Substitutions in an antibody Fv directed at a maize pentatricopeptide repeat protein

The antibody Fv covered a largely helical surface of a pentatricopeptide repeat-containing protein from Zea mays, where a cluster of aromatic and aliphatic side chains lay between charged ones. All structures and binding outcomes described here were computed, and none was measured.

Target sequence: MISDAVLVLDRMPRQDTISWNSVISGCSSNGLNSEAIELFIRMWTQGQELDSVDSVTLLSVLPACAQSRYWFAGRVVHGYSVKTGLIGETSLANSLLDMYSNCSDW

Starting Fv sequence: VH: QVQLVQSGAEVKKPGASVKVSCKASGYTSKYYEDSWVRQAPGQGLEWMGVILGESVPIYAQKLQGRVTMTTDTSTSTAYMELRSLRSDDTAVYYCARSEGEPMDVWGQGTTVTVSS VL: DIQMTQSPSSLSASVGDRVTITCRASEDIIDFLSWYQQKPGKAPKLLIYAADNLHTGVPSRFSGSGSGTDFTLTISSLQPEDFATYYCQQDLFGMTFGQGTKLEIK

The predicted pose of the binder on its target:
Amino acid sequence: MISDAVLVLDRMPRQDTISWNSVISGCSSNGLNSEAIELFIRMWTQGQELDSVDSVTLLSVLPACAQSRYWFAGRVVHGYSVKTGLIGETSLANSLLDMYSNCSDW
Amino acid sequence: QVQLVQSGAEVKKPGASVKVSCKASGYTSKYYEDSWVRQAPGQGLEWMGVILGESVPIYAQKLQGRVTMTTDTSTSTAYMELRSLRSDDTAVYYCARSEGEPMDVWGQGTTVTVSS
Amino acid sequence: DIQMTQSPSSLSASVGDRVTITCRASEDIIDFLSWYQQKPGKAPKLLIYAADNLHTGVPSRFSGSGSGTDFTLTISSLQPEDFATYYCQQDLFGMTFGQGTKLEIK
């Protein structure tokens, strides 16, 4: 399943923020939480600059973080939103608060 | 509380691979992350990577391409494989689990010695 | 990569002393900092997470403070069992340890 999404991204002539966000959002909205998080991590670790991750990226992956309750993934998203200034967007700040309120294991 | 028990010491030659296991026992949360950390003799701690639950690894950039981290949920065991070993890979290798706090449970360490 | 620099590299102190160890990040890491204690031949132990949260079971003589780039671990009244090496660790982007501070008996 994740390998199918990665294959689609690998075969695209250009891979830009909109393409990554669409696949992450698709995974997240279909309950594929680990897959959404892995795609976000690939976007992050493939040498993408901070400005390639935008508020739509973070909003797309946050529901997966909230439902999976992973420490590292949630903290990476939180850190990105602060370092990029995107935490000033009300929808992102509210989603981060929702993520933390759903975590009983934090 | 979960306890992490690691596989025994290994002696390897340069160019070989090593696979260290980390078995979890006792109570554990449904949501956890396993990190691998190594420590060369007389040196500090070096984070190698983390695996989120069952299948989402994140590797330290220095080790990208040489390391694979996996889990086997049927045996509650995490694995770290390091390939193309060099003498400077000689270290104690730790697994550490994050269950709501970062690396709050550690295995006992596995000594890996790489010598010709 | 975020570099973590600890000061001092080693420290000699007597039982009952107040000890302060500092950790500086190469960039703003908010409060994404943990402190670990390691005794010779043993695995590290978590002391403090998220800059100032004491891990369960850690004695109250340990405290953490700071945010941004400058962080401090304080031991208010040094005990014989506190002689160890202390590491800070950021978890904002990846996980990076400081080089360690060895605390020795004077």

Residues were numbered sequentially along each chain. In the starting model, heavy-chain CDR-H1 and CDR-H2 gathered around target Tyr70, Trp71 and Phe72, with CDR-H2 also reaching target Ser34, Glu38 and Ile41. The light chain followed the target helix from Arg75 to Lys83, where light-chain Glu27 formed a salt bridge.

In round 1, light-chain Ile30→Glu made the Fv a better predicted binder than the starting design. The CDR-L1 isoleucine had rested against target Val82, whereas the glutamate only grazed His78 and Val82. The Fv shifted, bringing light-chain Phe32 against target Tyr100 and light-chain Leu92 against target His78, so the benefit may have come from repositioning. This variant became the current lead.

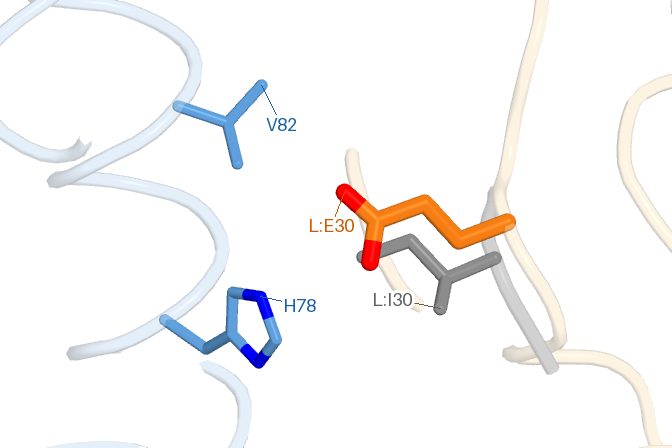
Light-chain Ile30→Glu near target His78 and Val82, with the old binder laid onto the new pose, the old side chain gray, the new one orange and target residues blue. In every panel, a dashed line is a polar contact in that particular model; the description keeps to bonds found in a majority of the models.

In round 2, with heavy-chain Tyr32→Ser, the complex was predicted to remain about as stable as that of the current lead. Both side chains merely brushed target Tyr70, suggesting that this CDR-H1 ring contributed little. The substitution was not kept.

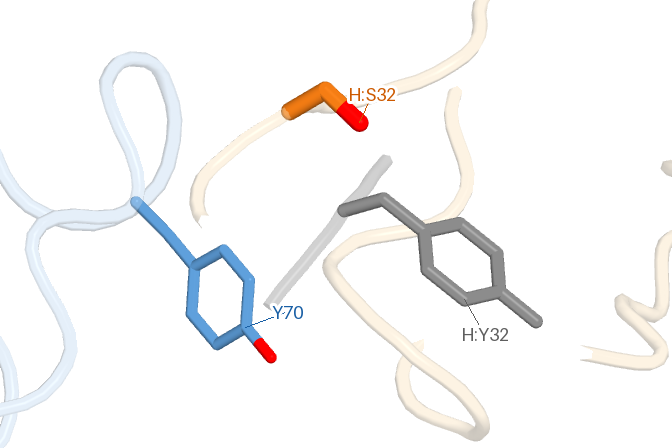
Heavy-chain Tyr32→Ser beside target Tyr70.

In round 3, heavy-chain Val56→Trp/heavy-chain Gly100→Trp/light-chain Glu30→Asn, when placed in the current lead, shifted predicted binding very unfavorably. Heavy-chain Val56 had lain against target Glu38 and Ile41, while the other two positions had made only glancing contacts. The variant could not be positioned reliably and was discarded. Two bulky indoles may have crowded the interface, but no single substitution could be blamed.

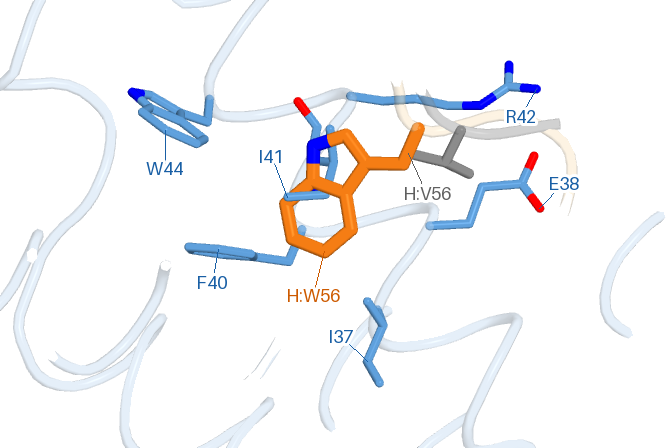
Heavy-chain Val56→Trp, laid onto the earlier design's pose, among target Ile37, Glu38, Phe40, Ile41, Arg42 and Trp44.

In round 4, heavy-chain Gly100→Asn pushed predicted binding essentially nowhere. The CDR-H3 glycine had skimmed target Arg69, Trp71 and Asp105, and the asparagine stayed similarly loose near Trp71, Asp105 and Trp106. Its amide apparently found no firm partner, and the current lead stood.

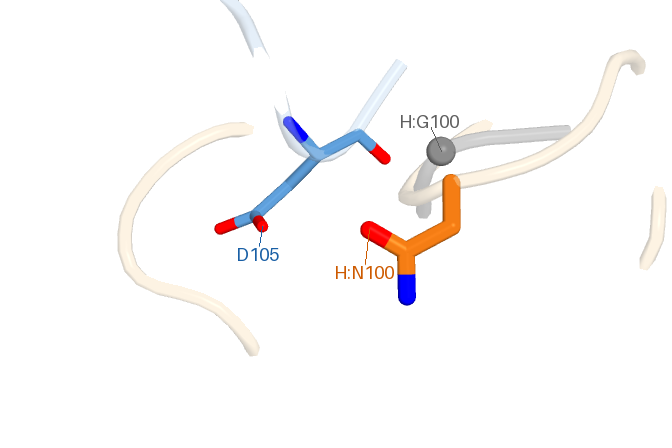
Heavy-chain Gly100→Asn near target Asp105, with the old binder laid onto the new pose.

In round 5, heavy-chain Val50→Pro gave a poorer predicted binder relative to the current lead. The valine, at the start of CDR-H2, had pressed against target Phe72, and no dependable binding arrangement emerged with proline. Proline restricts the backbone and lacks an amide hydrogen, so it may have distorted the strand supporting this loop. Valine was retained.

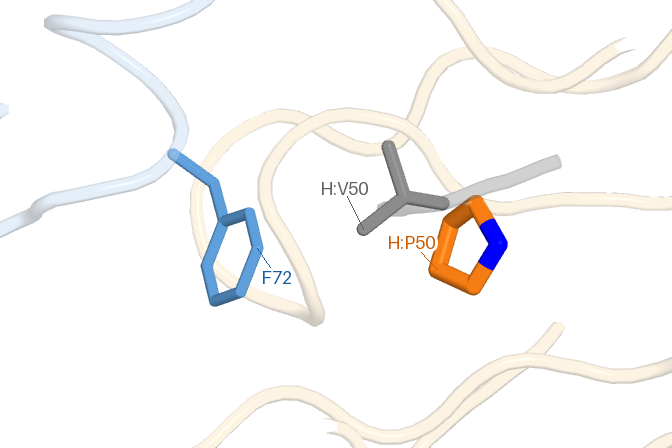
Heavy-chain Val50→Pro beside target Phe72.

In round 6, following heavy-chain Lys30→Glu, the modelled complex held about as well as before. Neither side chain at this CDR-H1 position engaged the target consistently, which probably explained why reversing the charge mattered so little. The current lead was unchanged.

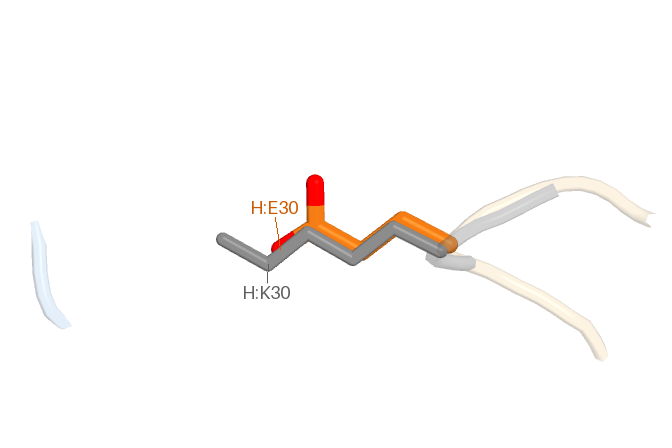
Heavy-chain Lys30→Glu, with no target residue close enough to be drawn.

In round 7, heavy-chain Ile58→Phe, introduced into the current lead, shifted predicted binding favorably. The CDR-H2 isoleucine had leaned on target Ile41; in an adjusted pose, the phenylalanine also reached target Ile37, Tyr70, Phe72, Ala73 and Val76. The larger ring plausibly filled this mostly nonpolar patch more completely. Heavy-chain Val56 gained a backbone hydrogen bond to target Tyr70, although heavy-chain Pro102 left target Trp71. The substitution was carried forward.

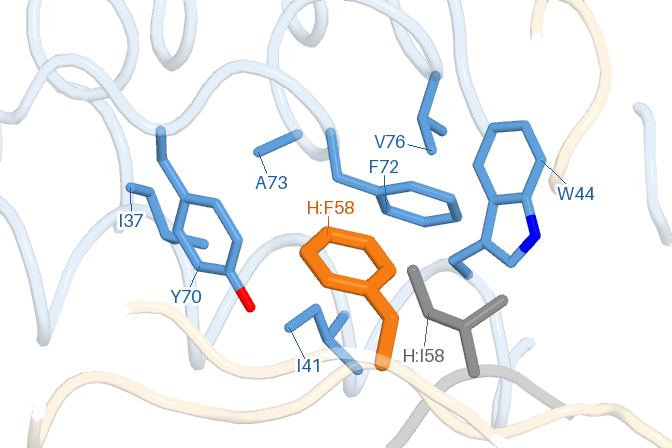
Heavy-chain Ile58→Phe among target Ile37, Ile41, Trp44, Tyr70, Phe72, Ala73 and Val76.

In round 8, light-chain Phe93→Tyr pushed predicted binding downward. Either CDR-L3 ring lay against target Gly79 and Lys83, and the added hydroxyl gained no hydrogen bond to the target. As the Fv moved, heavy-chain Val56 lost its bond to target Tyr70 and heavy-chain Phe58 lost target Ile37, although other contacts formed. An unpaired hydroxyl may have been costly in this setting, and the variant was set aside.

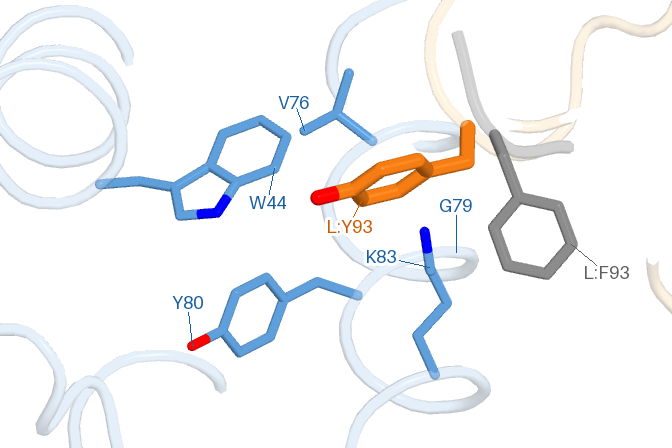
Light-chain Phe93→Tyr among target Trp44, Val76, Gly79, Tyr80 and Lys83.

In round 9, heavy-chain Leu52→Thr/heavy-chain Ser55→Ala/light-chain Leu92→Lys made the Fv a far poorer predicted binder than the current lead. Both heavy-chain residues had contacted target Tyr70, and the light-chain leucine had covered target Arg75, His78 and Gly79. No reliable complex was obtained. Lost nonpolar surface or a lysine near target Arg75 could have contributed, but the effects were not separated. None was kept.

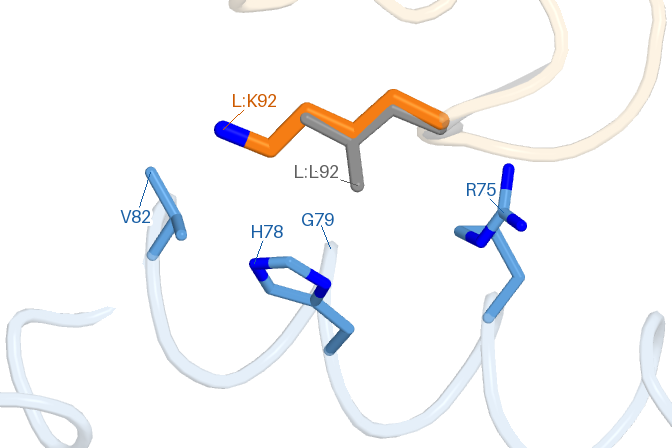
Light-chain Leu92→Lys, laid onto the earlier design's pose, near target Arg75, His78, Gly79 and Val82.

In round 10, owing to heavy-chain Pro57→Ile, the complex was predicted to strengthen. The proline had scarcely reached target Ile41 and Tyr70, whereas the isoleucine settled against Ile41. Added hydrophobic contact and a freer CDR-H2 backbone may both have helped. The pose changed, with heavy-chain Tyr31 leaving target Arg69 and hydrogen-bonding to target Asn33. This variant became the current lead.

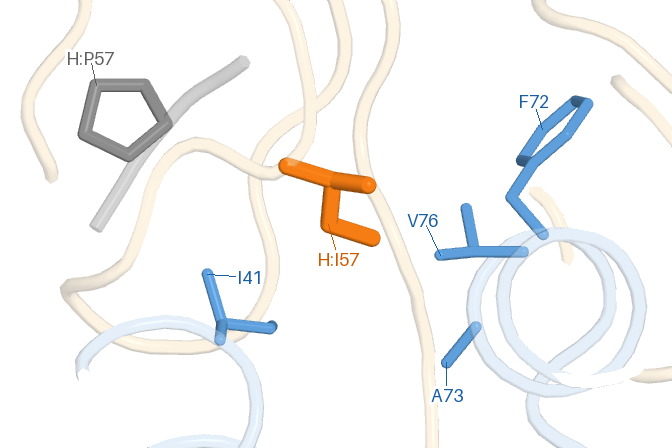
Heavy-chain Pro57→Ile near target Ile41, Phe72, Ala73 and Val76, with the old binder laid onto the new pose.

In round 11, heavy-chain Ser55→Lys/Ser98→Gln/Gly100→Ser, when placed in the current lead, shifted predicted binding sharply for the worse. Heavy-chain Ser55 had hydrogen-bonded to target Glu38, heavy-chain Ser98 had abutted target Phe72, and heavy-chain Gly100 had bonded backbone to backbone with target Arg69. All three replacements made only marginal contacts. The smaller residues seemed to suit that pose, although their individual importance was unresolved, and they were retained.

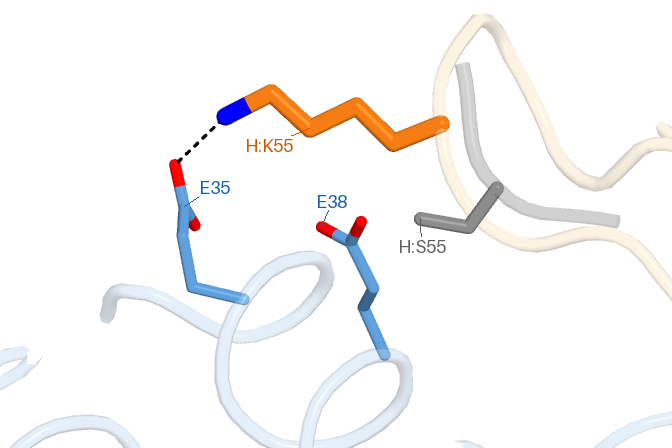
Heavy-chain Ser55→Lys near target Glu35 and Glu38, with the old binder laid onto the new pose.

In round 12, heavy-chain Ser55→Asp drove predicted binding steeply downward. The serine's hydrogen bonds to target Glu38 and its contact with target Ile41 disappeared, leaving the aspartate loosely near Ser34 and Glu38 in a displaced pose. Repulsion between the carboxylates, with no replacement bond for the aspartate, was a plausible cause. The current lead stood.

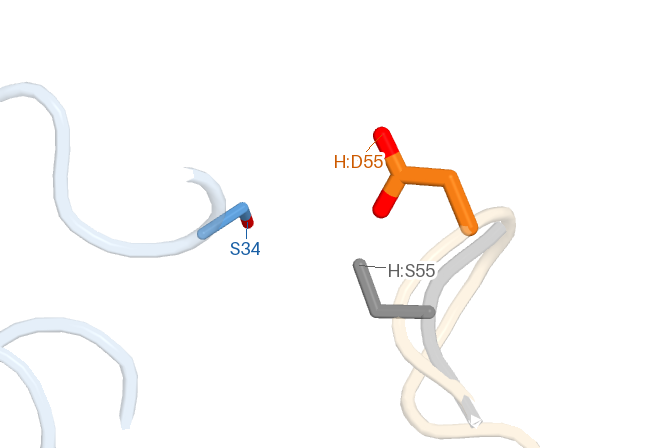
Heavy-chain Ser55→Asp near target Ser34, with the old binder laid onto the new pose.

In round 13, heavy-chain Ser55→Asp/light-chain Phe93→Tyr/light-chain Gly94→Leu yielded a better predicted binder relative to the current lead. The pose shifted, and the aspartate hydrogen-bonded to target Ser34 and Tyr70 in place of the serine's bonds to Glu38. The phenylalanine had contacted target Gly79, Val82 and Lys83; the tyrosine hydrogen-bonded to target Trp44 and nestled among Trp44, Val76, Gly79, Tyr80 and Lys83. The leucine met target Trp44 and Phe72, where glycine had made no lasting contact.

The aspartate alone had been unfavorable, as had the tyrosine in an earlier lead. The leucine may have encouraged a pose in which both polar groups found partners, but it was never tested alone, so the gain belonged to the combination. All three were carried forward.

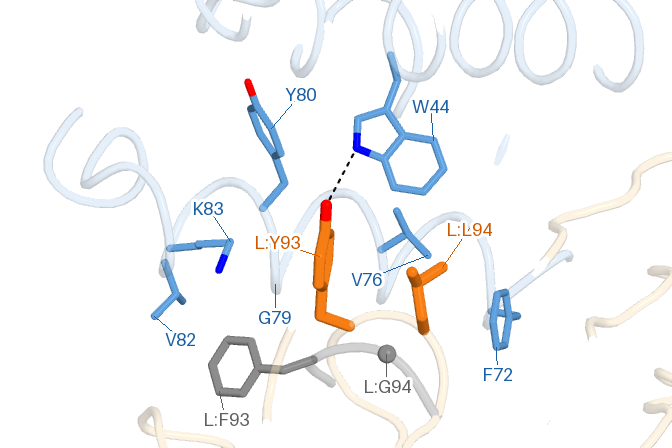
Light-chain Phe93→Tyr/Gly94→Leu among target Trp44, Phe72, Val76, Gly79, Tyr80, Val82 and Lys83.

In round 14, owing to heavy-chain Phe58→Trp, the modelled complex weakened. The indole kept the phenylalanine's contacts with target Ile41, Trp44, Phe72, Ala73 and Val76 and added Phe40. However, target Trp44 lost its hydrogen bond with light-chain Tyr93 and its contact with light-chain Leu94. The larger ring apparently disturbed a patch shared by both chains, and phenylalanine was retained.

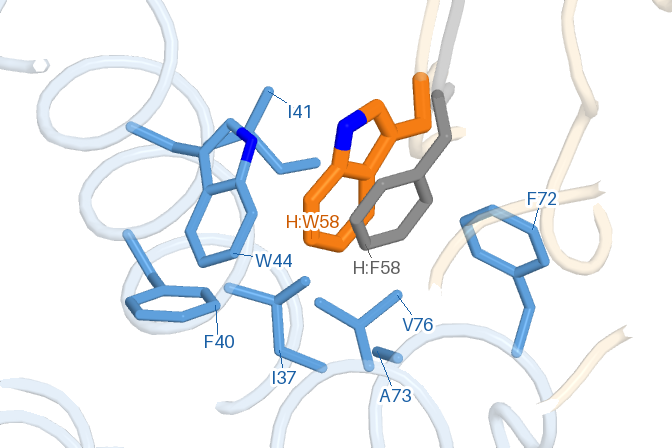
Heavy-chain Phe58→Trp among target Ile37, Phe40, Ile41, Trp44, Phe72, Ala73 and Val76.

In round 15, heavy-chain Glu54→Ala, introduced into the current lead, left predicted binding about where it was. The CDR-H2 glutamate had only grazed target Tyr70, and the alanine made no persistent contact, consistent with a peripheral position. The substitution was not adopted.

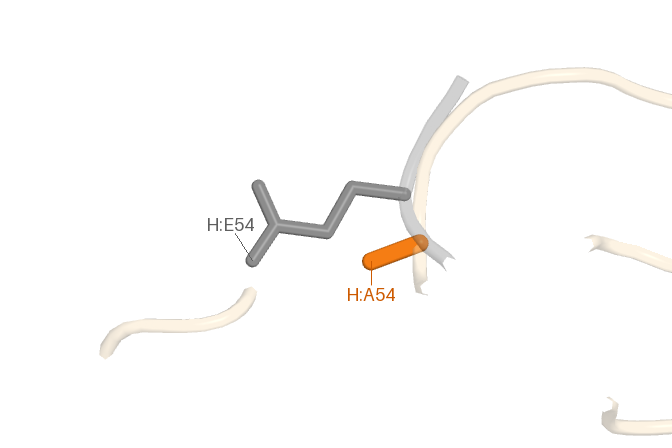
Heavy-chain Glu54→Ala, with no target residue near enough to be drawn.

In round 16, heavy-chain Val56→Ile/light-chain Asp91→Glu/light-chain Tyr93→Phe pushed predicted binding far downward. The isoleucine preserved contacts with target Ser34, Ile37 and Tyr70, but neighboring heavy-chain Asp55 lost its hydrogen bonds to Ser34 and Tyr70. The glutamate kept a backbone bond to target Arg75 but lost the salt bridge, and the phenylalanine could not hydrogen-bond to target Trp44. With packing largely preserved, the combined polar losses were the likeliest explanation. The variant was rejected.

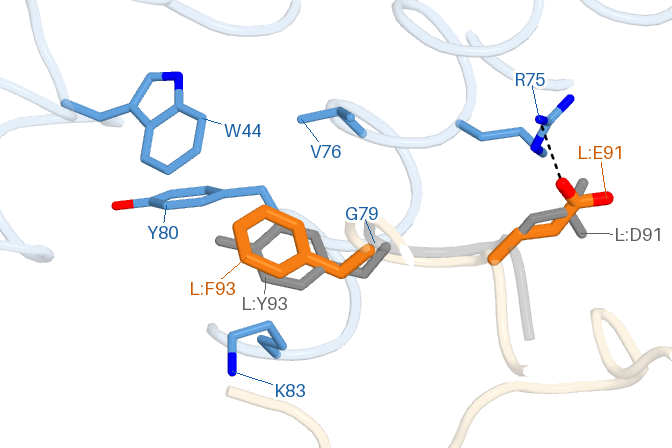
Light-chain Asp91→Glu/Tyr93→Phe among target Trp44, Arg75, Val76, Gly79, Tyr80 and Lys83.

The best design overall was that of round 13, which had a confidently modelled interface and was predicted to bind far better than the starting Fv. It carried heavy-chain Ser55→Asp/Pro57→Ile/Ile58→Phe and light-chain Ile30→Glu/Phe93→Tyr/Gly94→Leu.

Final Fv sequence: VH: QVQLVQSGAEVKKPGASVKVSCKASGYTSKYYEDSWVRQAPGQGLEWMGVILGEDVIFYAQKLQGRVTMTTDTSTSTAYMELRSLRSDDTAVYYCARSEGEPMDVWGQGTTVTVSS VL: DIQMTQSPSSLSASVGDRVTITCRASEDIEDFLSWYQQKPGKAPKLLIYAADNLHTGVPSRFSGSGSGTDFTLTISSLQPEDFATYYCQQDLYLMTFGQGTKLEIK

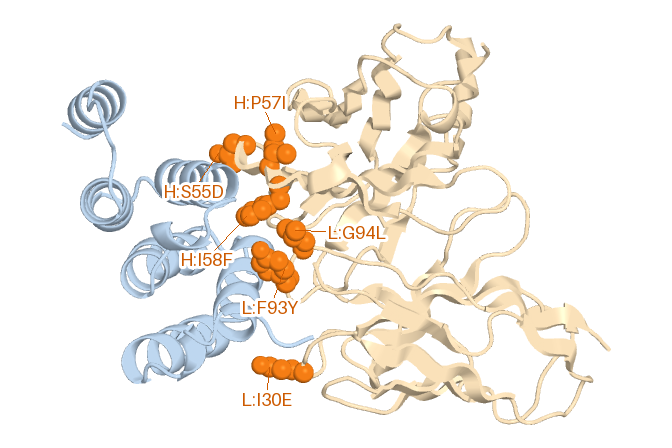
The whole final complex, with the target pale blue, the binder pale orange and side chains that differ from the start shown as orange spheres.

Taken together, the predictions favored a binder that covered the hydrophobic surface around target Ile41, Trp44, Phe72 and Val76 from both chains. Phenylalanine suited heavy-chain position 58 better than isoleucine or tryptophan, and isoleucine was preferred to proline at heavy-chain position 57. Heavy-chain Trp47, Val50 and Leu52 and light-chain Leu94 and Met95 completed the nonpolar surround of target Phe72. Around this core, the favored design paired light-chain Asp91 with target Arg75, light-chain Glu27 with target Lys83 and light-chain Glu30 with target His78. Heavy-chain Asp55 and light-chain Tyr93 supplied further hydrogen bonds, but were favored only when introduced together with light-chain Leu94.

The predictions disfavored proline at heavy-chain position 50 and polar groups left without partners at the interface. They also disfavored combinations that added tryptophans at heavy-chain positions 56 and 100, replaced contacting leucines with polar residues, or disrupted hydrogen bonds and salt bridges, even through conservative substitutions. The single changes tried at heavy-chain positions 30, 32, 54 and 100, which had little or no contact with the target at the time, made little predicted difference.